The target is a probable inosine/xanthosine triphosphatase from Thermoprotei.

Target sequence: MLVCTGTKNPSKIAGIKDAFLEFYDEVRILGVEPPSDLPPQPFGIEEIISGAKKRAFSAISTSDECEFGVGVEAGLFEVHGTFYDVQIAYVVNRKGEGWFGFSPSFAIPKLFSDGILSGKYRELEEVADSHFKTKEVGEKGGVIKVLSKGKVSREDLTYYAVISALIPFQNKELYL

Starting binder sequence: DEIEEVTVEPYRRRSGDDGDDDYDEVLVVTTRITTDDDGDTTTEITFRRKKVRRRRRFFRRRR

Co-folded model of the target and the binder:
């Protein structure tokens, strides 16, 4: 089956691949460039959901052979003055049936959220790169891998978001 | 123009689900790179899980 992804990021593609391989024995991945009108740092669940949907629909539209479009969007949401990072997946088929999946979320340091909110940094990875004096946090497993001291990676979060979005497709009689 | 590479590696599901003691799994990874007339490239990666029969480890102890 052909799975078209609204990202070319290798870490996200790896998580998408692992989630699909839980249920399917053969998966072809075609990564495409995401839409150009996405905000660099989504704030609030609605922005994250909107970004995930845009990525998925853009991806499935790239070829009539795409059986699924997959969009994964990371963003921040606020709970009682603390910002949390989450990945949200949207998986859509050619019938237009689509479902969201949510990764585990985690609190980010106030220093990091303040850096974004002040406009000093455009997105979470920029803040983390600056703070840890590194250039490629996002390509090295993401902010969560650094903050979890290696226990959890961005790829893990992408996997959980996507496998969660796949649940309704494995149980169509229940979700019709 | 098209370039194709195939690799085979041991596979374990991230969930940890391995419901068949008689088989190991391998992942067959096919990477296909297509270049159009404008020089733009498309990379397509196919991942296929394949079962291989698990052989019992044979060893002899000499005393």
């Amino acid at each position: 089956m052909l799975v078209c992804t609204g990202t070319k990021n290798p870490s996200k593609i790896a998580g998408i691949k692992d989630a699909f391989l839980e249920f399917y024995d053969e998966v072809r991945i075609l990564g495409v460039e995401p839409p150009s009108d996405l905000p660099p740092q989504p704030f609030g669940i609605e922005e994250i959901i909107s970004g995930a949907k845009k990525r998925a629909f853009s991806a499935i539209s790239t070829s009539d052979e795409c059986e699924f479009g997959v969009g994964v969007e990371a963003g921040l949401f606020e709970v009682h003055g603390t910002f949390y990072d989450v990945q949200i997946a949207y998986v859509v088929n050619r019938k237009g049936e689509g479902w969201f999946g949510f990764s585990p979320s985690f609190a980010i340091p106030k220093l990091f959220s303040d850096g974004i909110l002040s406009g000093k940094y455009r997105e979470l990875e920029e803040v983390a790169d600056s703070h840890f004096k590194t250039k490629e946090v996002g390509e090295k497993g993401g902010v969560i891998k650094v903050l979890s001291k290696g226990k959890v990676s961005r790829e893990d979060l992408t996997y959980y978001a996507v496998i969660s979005a796949l649940i309704p497709f494995q149980n169509k009689e229940l979700y019709l | 123009d098209e370039i194709e590479e195939v690799t085979v590696e041991p596979y374990r599901r991230r969930s940890g689900d391995d419901g068949d003691d008689d088989y190991d799994e391998v992942l067959v990874v096919t990477t296909r790179i297509t270049t159009d007339d404008d020089g733009d490239t498309t990379t397509e990666i196919t991942f296929r899980r394949k079962k291989v029969r698990r052989r019992r480890r044979f060893f002899r102890r000499r005393r």

All structures and effects described here are computed predictions, plausible but not verified by experiment.

The first mutant changes binder arginine 14 to aspartate. From its loop, Arg14 forms salt bridges with target Asp18, Glu155 and Asp156, lies against Tyr159, and hydrogen-bonds through its backbone to Glu22. With this substitution, predicted target binding is diminished, and the starting design remains the running best. The mutant cannot be placed reliably on the target, probably because a carboxylate now faces a cluster of like charges.

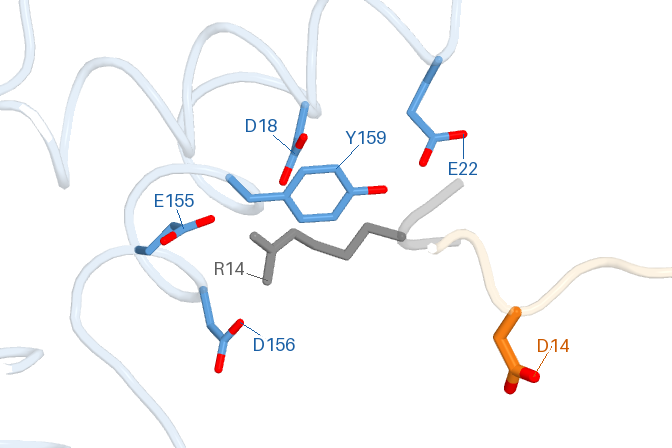
Binder arginine 14 to aspartate, with the old side chain in gray, the new one in orange, and target Asp18, Glu22, Glu155, Asp156 and Tyr159 in blue. Each close-up shows one of several predicted models, with close polar atoms joined by dashes; only those that persist from model to model count as bonds in the text.

The next mutant changes binder arginine 13 to methionine, threonine 46 to aspartate, phenylalanine 47 to glutamine and arginine 48 to tyrosine. Loop residue Arg13 grazes target Leu21 and Glu22. On the binder's third strand, Thr46 meets target Glu26 and Arg28, Phe47 covers target Lys17, Leu21 and Ile29, and Arg48 rests on target Glu26. Regarding the target, this variant is predicted to be a far worse binder than the running best. No dependable binding mode emerges. Losing an aromatic ring and shifting the charge toward negative near target Glu26 may both contribute.

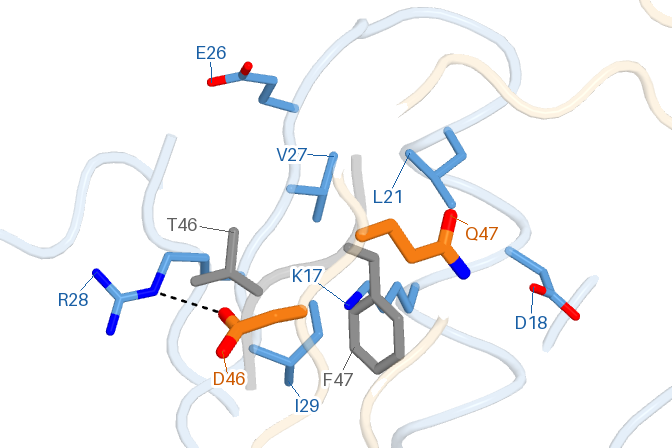
Binder phenylalanine 47 to glutamine and threonine 46 to aspartate, with target Lys17, Leu21, Glu26, Arg28 and Ile29.

Binder aspartate 40 to asparagine removes a charge from a third-strand position with no lasting target contact. In the model, it renders the binder no more or less sticky toward the target, and it is not kept. Asn40 also finds no partner, so this charge seems to matter little.

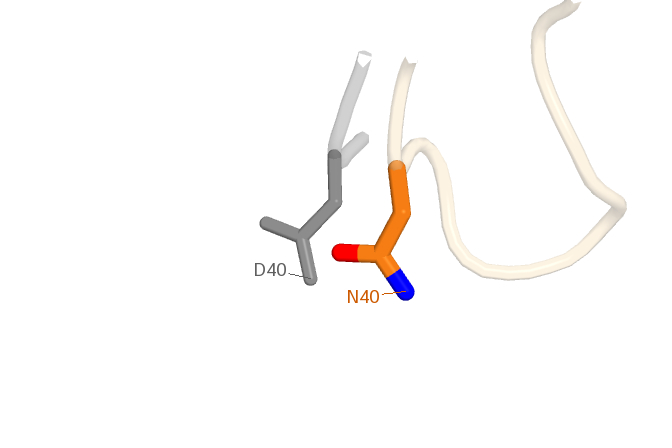
Binder aspartate 40 to asparagine, with no target residue near enough to draw.

Another mutant combines binder tyrosine 11 to arginine, arginine 14 to glutamine, threonine 46 to serine and phenylalanine 47 to glutamate. Loop residue Tyr11 leans on target Leu21, Arg14 engages the acidic cluster, and Thr46 and Phe47 lie along the target strand from Glu26 to Ile29. Against the target, this form is predicted to perform far worse than the running best. Its placement is uncertain. Exchanging two aromatic rings for charged groups plausibly spoils nonpolar packing, although no single substitution can be blamed.

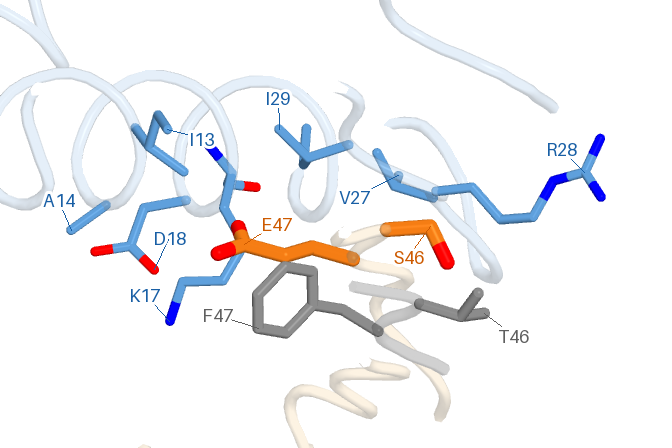
Binder phenylalanine 47 to glutamate and threonine 46 to serine, with target residues including Lys17, Asp18, Val27, Arg28 and Ile29.

Binder arginine 14 to asparagine puts a short, neutral amide in place of the side chain that bridges target Asp18, Glu155 and Asp156. Note that this substitution is expected to weaken the complex with the target. The model settles on no clear arrangement. Since asparagine brings no negative charge, repulsion is unlikely to be the whole story at this position, and the loss of arginine's reach and attraction probably counts too.

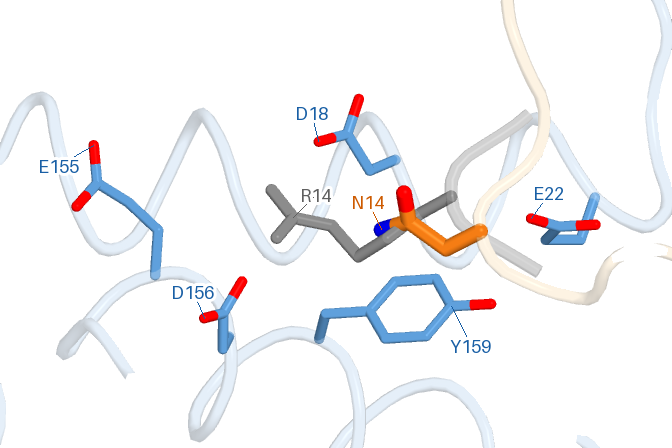
Binder arginine 14 to asparagine, with target Asp18, Glu22, Glu155, Asp156 and Tyr159.

On the binder's second strand, isoleucine 33 to threonine alters a residue that has no regular contact with the target. In this mutant, predicted target binding is preserved, and the running best stands. The smaller, more polar Thr33 likewise stays out of the interface, which may explain the tolerance.

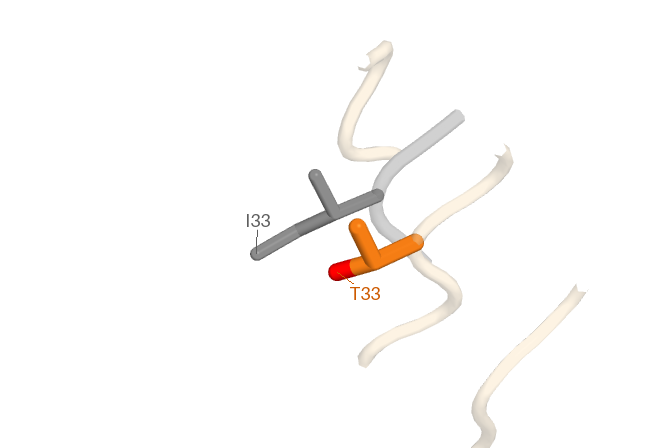
Binder isoleucine 33 to threonine, with no target residue near enough to draw.

Binder arginine 14 to aspartate is now joined by serine 15 to aspartate, leucine 27 to glutamate and isoleucine 45 to leucine. Next to Arg14 and its salt bridges, Ser15 hydrogen-bonds to target Glu22. Second-strand Leu27 brushes target Lys17 and Leu21, and the Ile45 backbone pairs with target Ile29. The variant is modelled as a far worse binder of the target than the running best. Its contacts cannot be assigned with confidence, but three new carboxylates near an acidic surface are a likely liability.

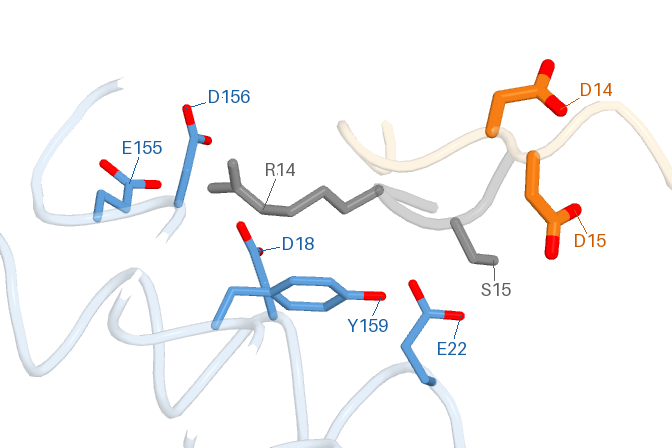
Binder arginine 14 and serine 15, each to aspartate, with target Asp18, Glu22, Glu155, Asp156 and Tyr159.

Binder tyrosine 11 to glutamate replaces only the ring that rests on target Leu21. In the prediction, it renders the binder far less sticky toward the target. No trustworthy pose remains. Glutamate presumably makes a poor cover for leucine, and its charge may be unwelcome on a target helix that also bears Asp18 and Glu22.

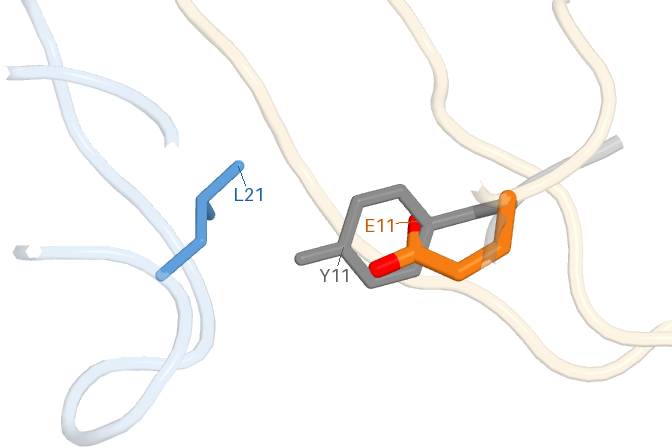
Binder tyrosine 11 to glutamate, with target Leu21.

Binder threonine 42 to phenylalanine enlarges a third-strand residue that just reaches target Leu30. Against the target, this form is expected to perform on a par with the running best, and it is set aside. Phe42 makes no persistent target contact, so the added nonpolar surface apparently goes unused.

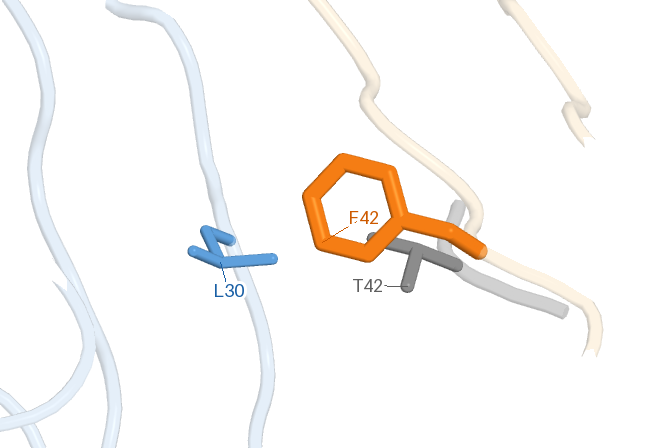
Binder threonine 42 to phenylalanine, with target Leu30.

The next mutant changes binder arginine 14 to glutamine, serine 15 to glutamine, threonine 46 to histidine and arginine 48 to lysine. The original loop pair engages the target's acidic cluster and Glu22, while both strand residues touch target Glu26. Note that these substitutions are expected to leave the strength of the complex about unchanged, and none is carried forward.

Binder Gln14 hydrogen-bonds to target Asp18 and Gln15 to target Tyr160, and both touch target Tyr159 and keep their backbone bonds to Glu22. Binder His46 hydrogen-bonds to target Glu26, with Lys48 still alongside. Binder Leu27 and Phe47 also gain contact with target Leu21 and Val27, respectively. Together these interactions may offset the lost salt bridges, so Arg14 appears replaceable in a suitable setting.

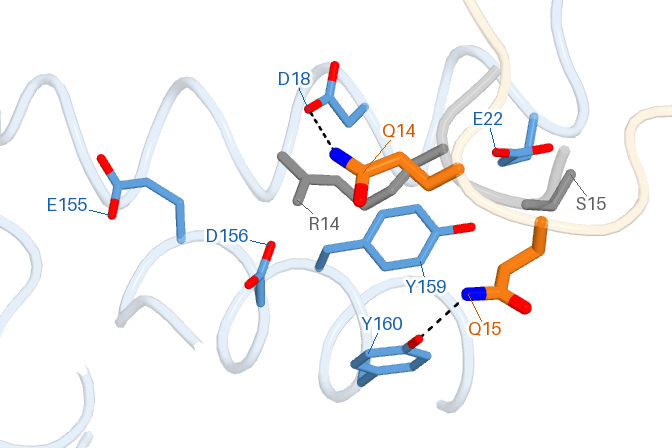
Binder arginine 14 and serine 15, each to glutamine, with target Asp18, Glu22, Glu155, Asp156, Tyr159 and Tyr160.

Binder leucine 27 to phenylalanine adds bulk where the second strand lightly meets target Lys17 and Leu21. With this substitution, predicted target binding is greatly diminished. The mutant has no well-defined position on the target, so contacts cannot establish the cause. One possibility is that the rigid ring crowds the target helix or neighbouring binder side chains.

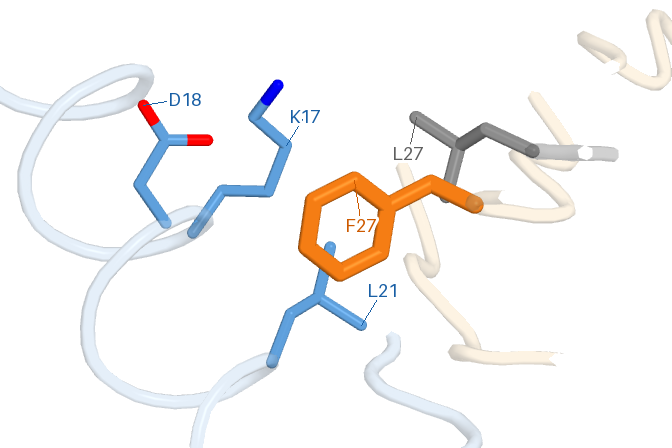
Binder leucine 27 to phenylalanine, with target Lys17, Asp18 and Leu21.

A further mutant carries binder tyrosine 11 to phenylalanine, serine 15 to aspartate, isoleucine 33 to threonine and threonine 43 to isoleucine. Tyr11 touches target Leu21, Ser15 bonds to target Glu22, Ile33 has no partner, and third-strand Thr43 skims target Ile29 and Leu30. Regarding the target, the variant is computed to be a far worse binder than the running best. Its bound geometry is unresolved. Repulsion between binder Asp15 and target Glu22 is a reasonable suspect, though this mutant does not isolate it.

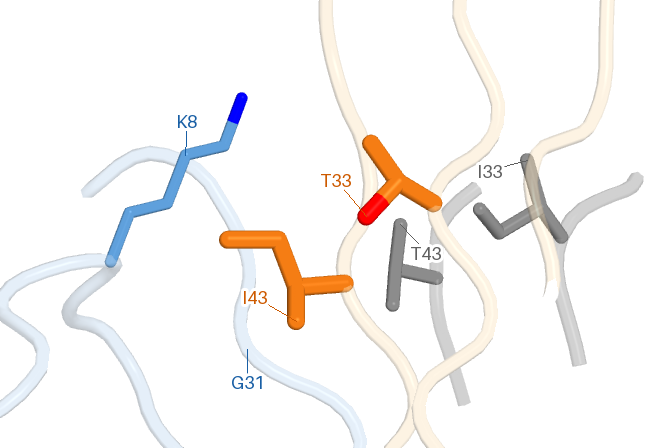
Binder threonine 43 to isoleucine and isoleucine 33 to threonine, with target Lys8 and Gly31.

Binder threonine 30 to isoleucine affects a second-strand residue with no sustained target contact. In the model, it renders the binder stickier toward the target, and this mutant becomes the running best. Ile30 itself stays out of the interface. Elsewhere, binder Tyr11 gains a hydrogen bond to target Asp18, Phe47 settles against target Val27, and Arg48 forms a salt bridge with target Glu26, while Thr46 parts from target Arg28. The benefit seems indirect: isoleucine suits β-strands and may steady the sheet that presents the binding residues.

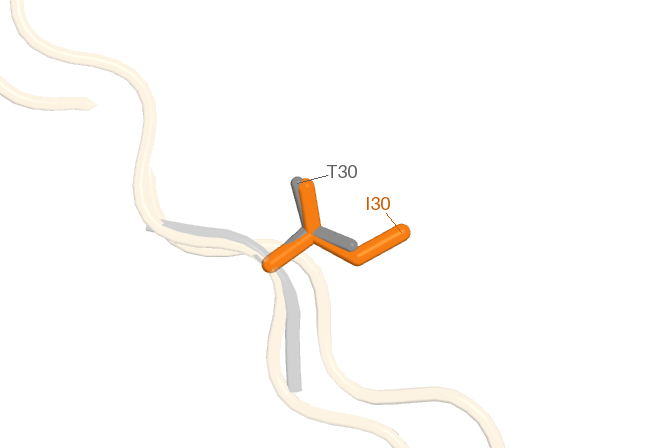
Binder threonine 30 to isoleucine, with no target residue near enough to draw.

On this background, binder arginine 13 to leucine changes a loop residue that now lies against target Glu22. This form is predicted to perform better against the target than the running best, and it takes that place. Leu13 keeps the contact with target Glu22 and adds one with Leu21. A compact nonpolar side chain probably covers the target leucine more effectively than a flexible, charged one.

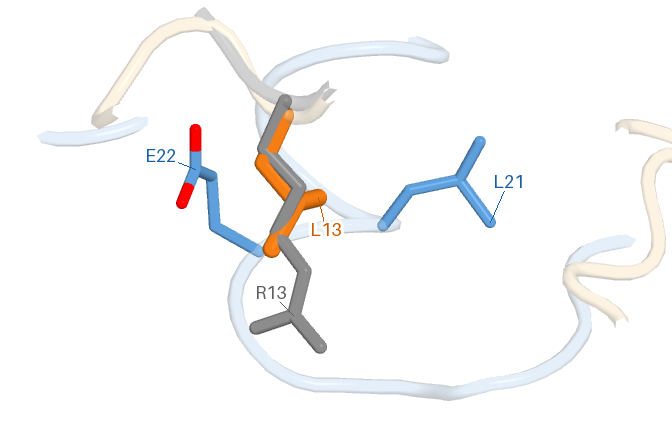
Binder arginine 13 to leucine, with target Leu21 and Glu22.

With Ile30 and Leu13 in place, binder aspartate 21 to proline restricts a loop position that lacks a steady target partner. Note that it is expected to leave the complex about as strong as before, and it is not retained. Pro21 gains no partner either. Binder Phe47 loses its contact with target Leu21, apparently at little cost.

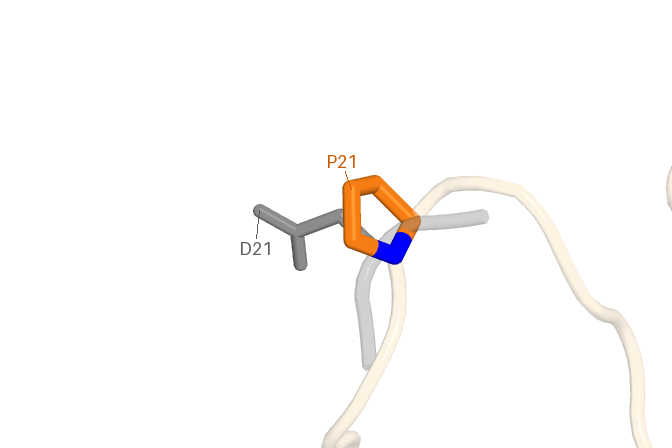
Binder aspartate 21 to proline, with no target residue near enough to draw.

Binder threonine 41 to valine swaps a hydroxyl for a methyl group on the third strand, outside the contact area. Predicted target binding is preserved in this mutant, and the running best keeps Thr41. Val41 has a similar shape and does not engage the target, which probably accounts for the indifference.

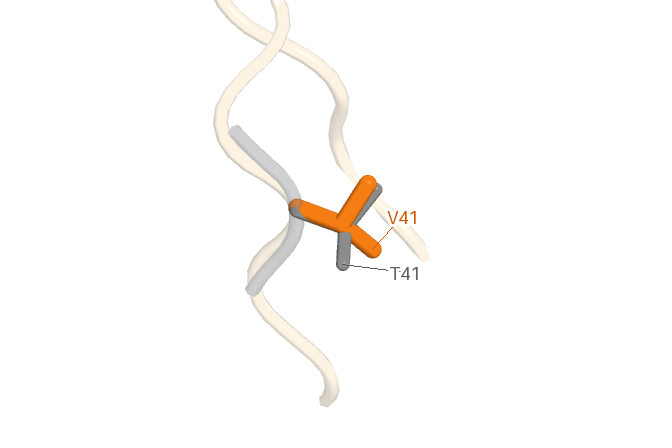
Binder threonine 41 to valine, with no target residue near enough to draw.

The next mutant combines binder glycine 19 to aspartate and phenylalanine 58 to proline in loops, glutamate 25 to threonine on the second strand, and arginine 53 to proline on the third. None of the old residues touches the target consistently. As modelled, the set renders the binder stickier toward the target, and all four substitutions enter the running best. The new residues make no stable target contacts, but binder Arg49 gains packing against target Asp25 while Phe47 loses its contact with target Leu21. These shifts do not clearly explain the gain, and no one substitution can be credited.

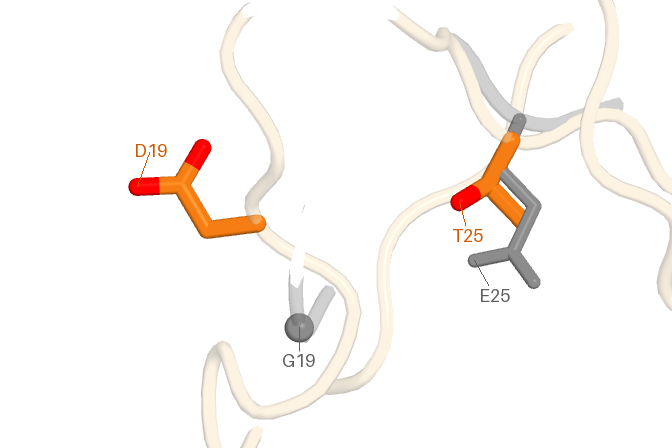
Binder glycine 19 to aspartate and glutamate 25 to threonine, with no target residue near enough to draw.

Binder serine 15 to aspartate, now made alone, replaces a loop residue that hydrogen-bonds to target Glu22 through both backbone and side chain. Regarding the target, the variant is predicted to be a far worse binder than the running best. It adopts no reliable pose. The likely reason is that a hydrogen-bond donor gives way to a carboxylate directly beside the target's glutamate.

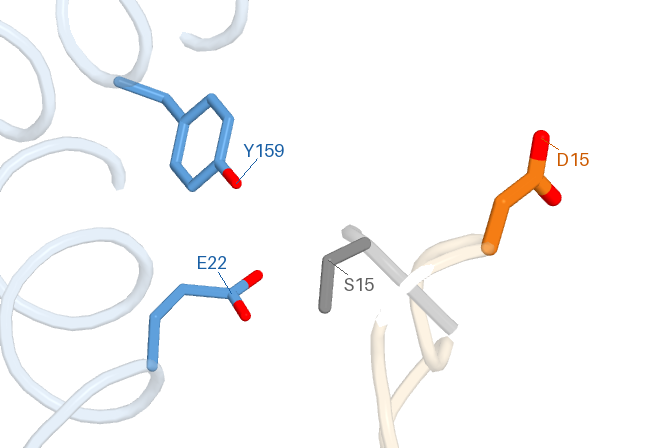
Binder serine 15 to aspartate, with target Glu22 and Tyr159.

The best design overall carries Leu13, Asp19, Thr25, Ile30, Pro53 and Pro58. It is predicted to bind far better than the starting design, with a confidently modelled interface.

Final binder sequence: DEIEEVTVEPYRLRSGDDDDDDYDTVLVVITRITTDDDGDTTTEITFRRKKVPRRRRPFRRRR

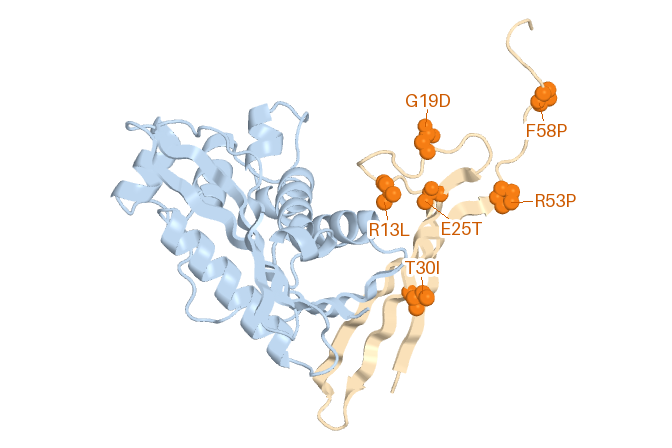
The whole final complex, with the target in pale blue, the binder in pale orange, and side chains that differ from the start as orange spheres.

For this target, the predictions favor a binder that pairs one strand with the target's strand and lays a loop against its helices. The backbones of binder Ile45, Phe47 and Arg49 hydrogen-bond to those of target Ile29, Val27 and Asp25. Complementary charges line this seam, with binder Glu44, Arg48 and Arg49 opposite target Arg28, Glu26 and Asp25, while the ring of binder Phe47 covers target Lys17, Val27 and Ile29.

In the binder's loop, the predictions favor aromatic Tyr11 and nonpolar Leu13 around target Leu21, and a neutral hydrogen-bond donor such as Ser15 beside target Glu22. Position 14 suits a long donor facing target Asp18, Glu155 and Asp156: arginine serves, and glutamine holds level in only one of the combinations tried. Substitutions outside the interface, such as the one giving Ile30, can help indirectly, though several make no difference. The predictions disfavor acidic side chains at binder positions 11, 14 and 15, asparagine at 14, phenylalanine at 27, and the combinations that replace Phe47 with a polar or charged residue.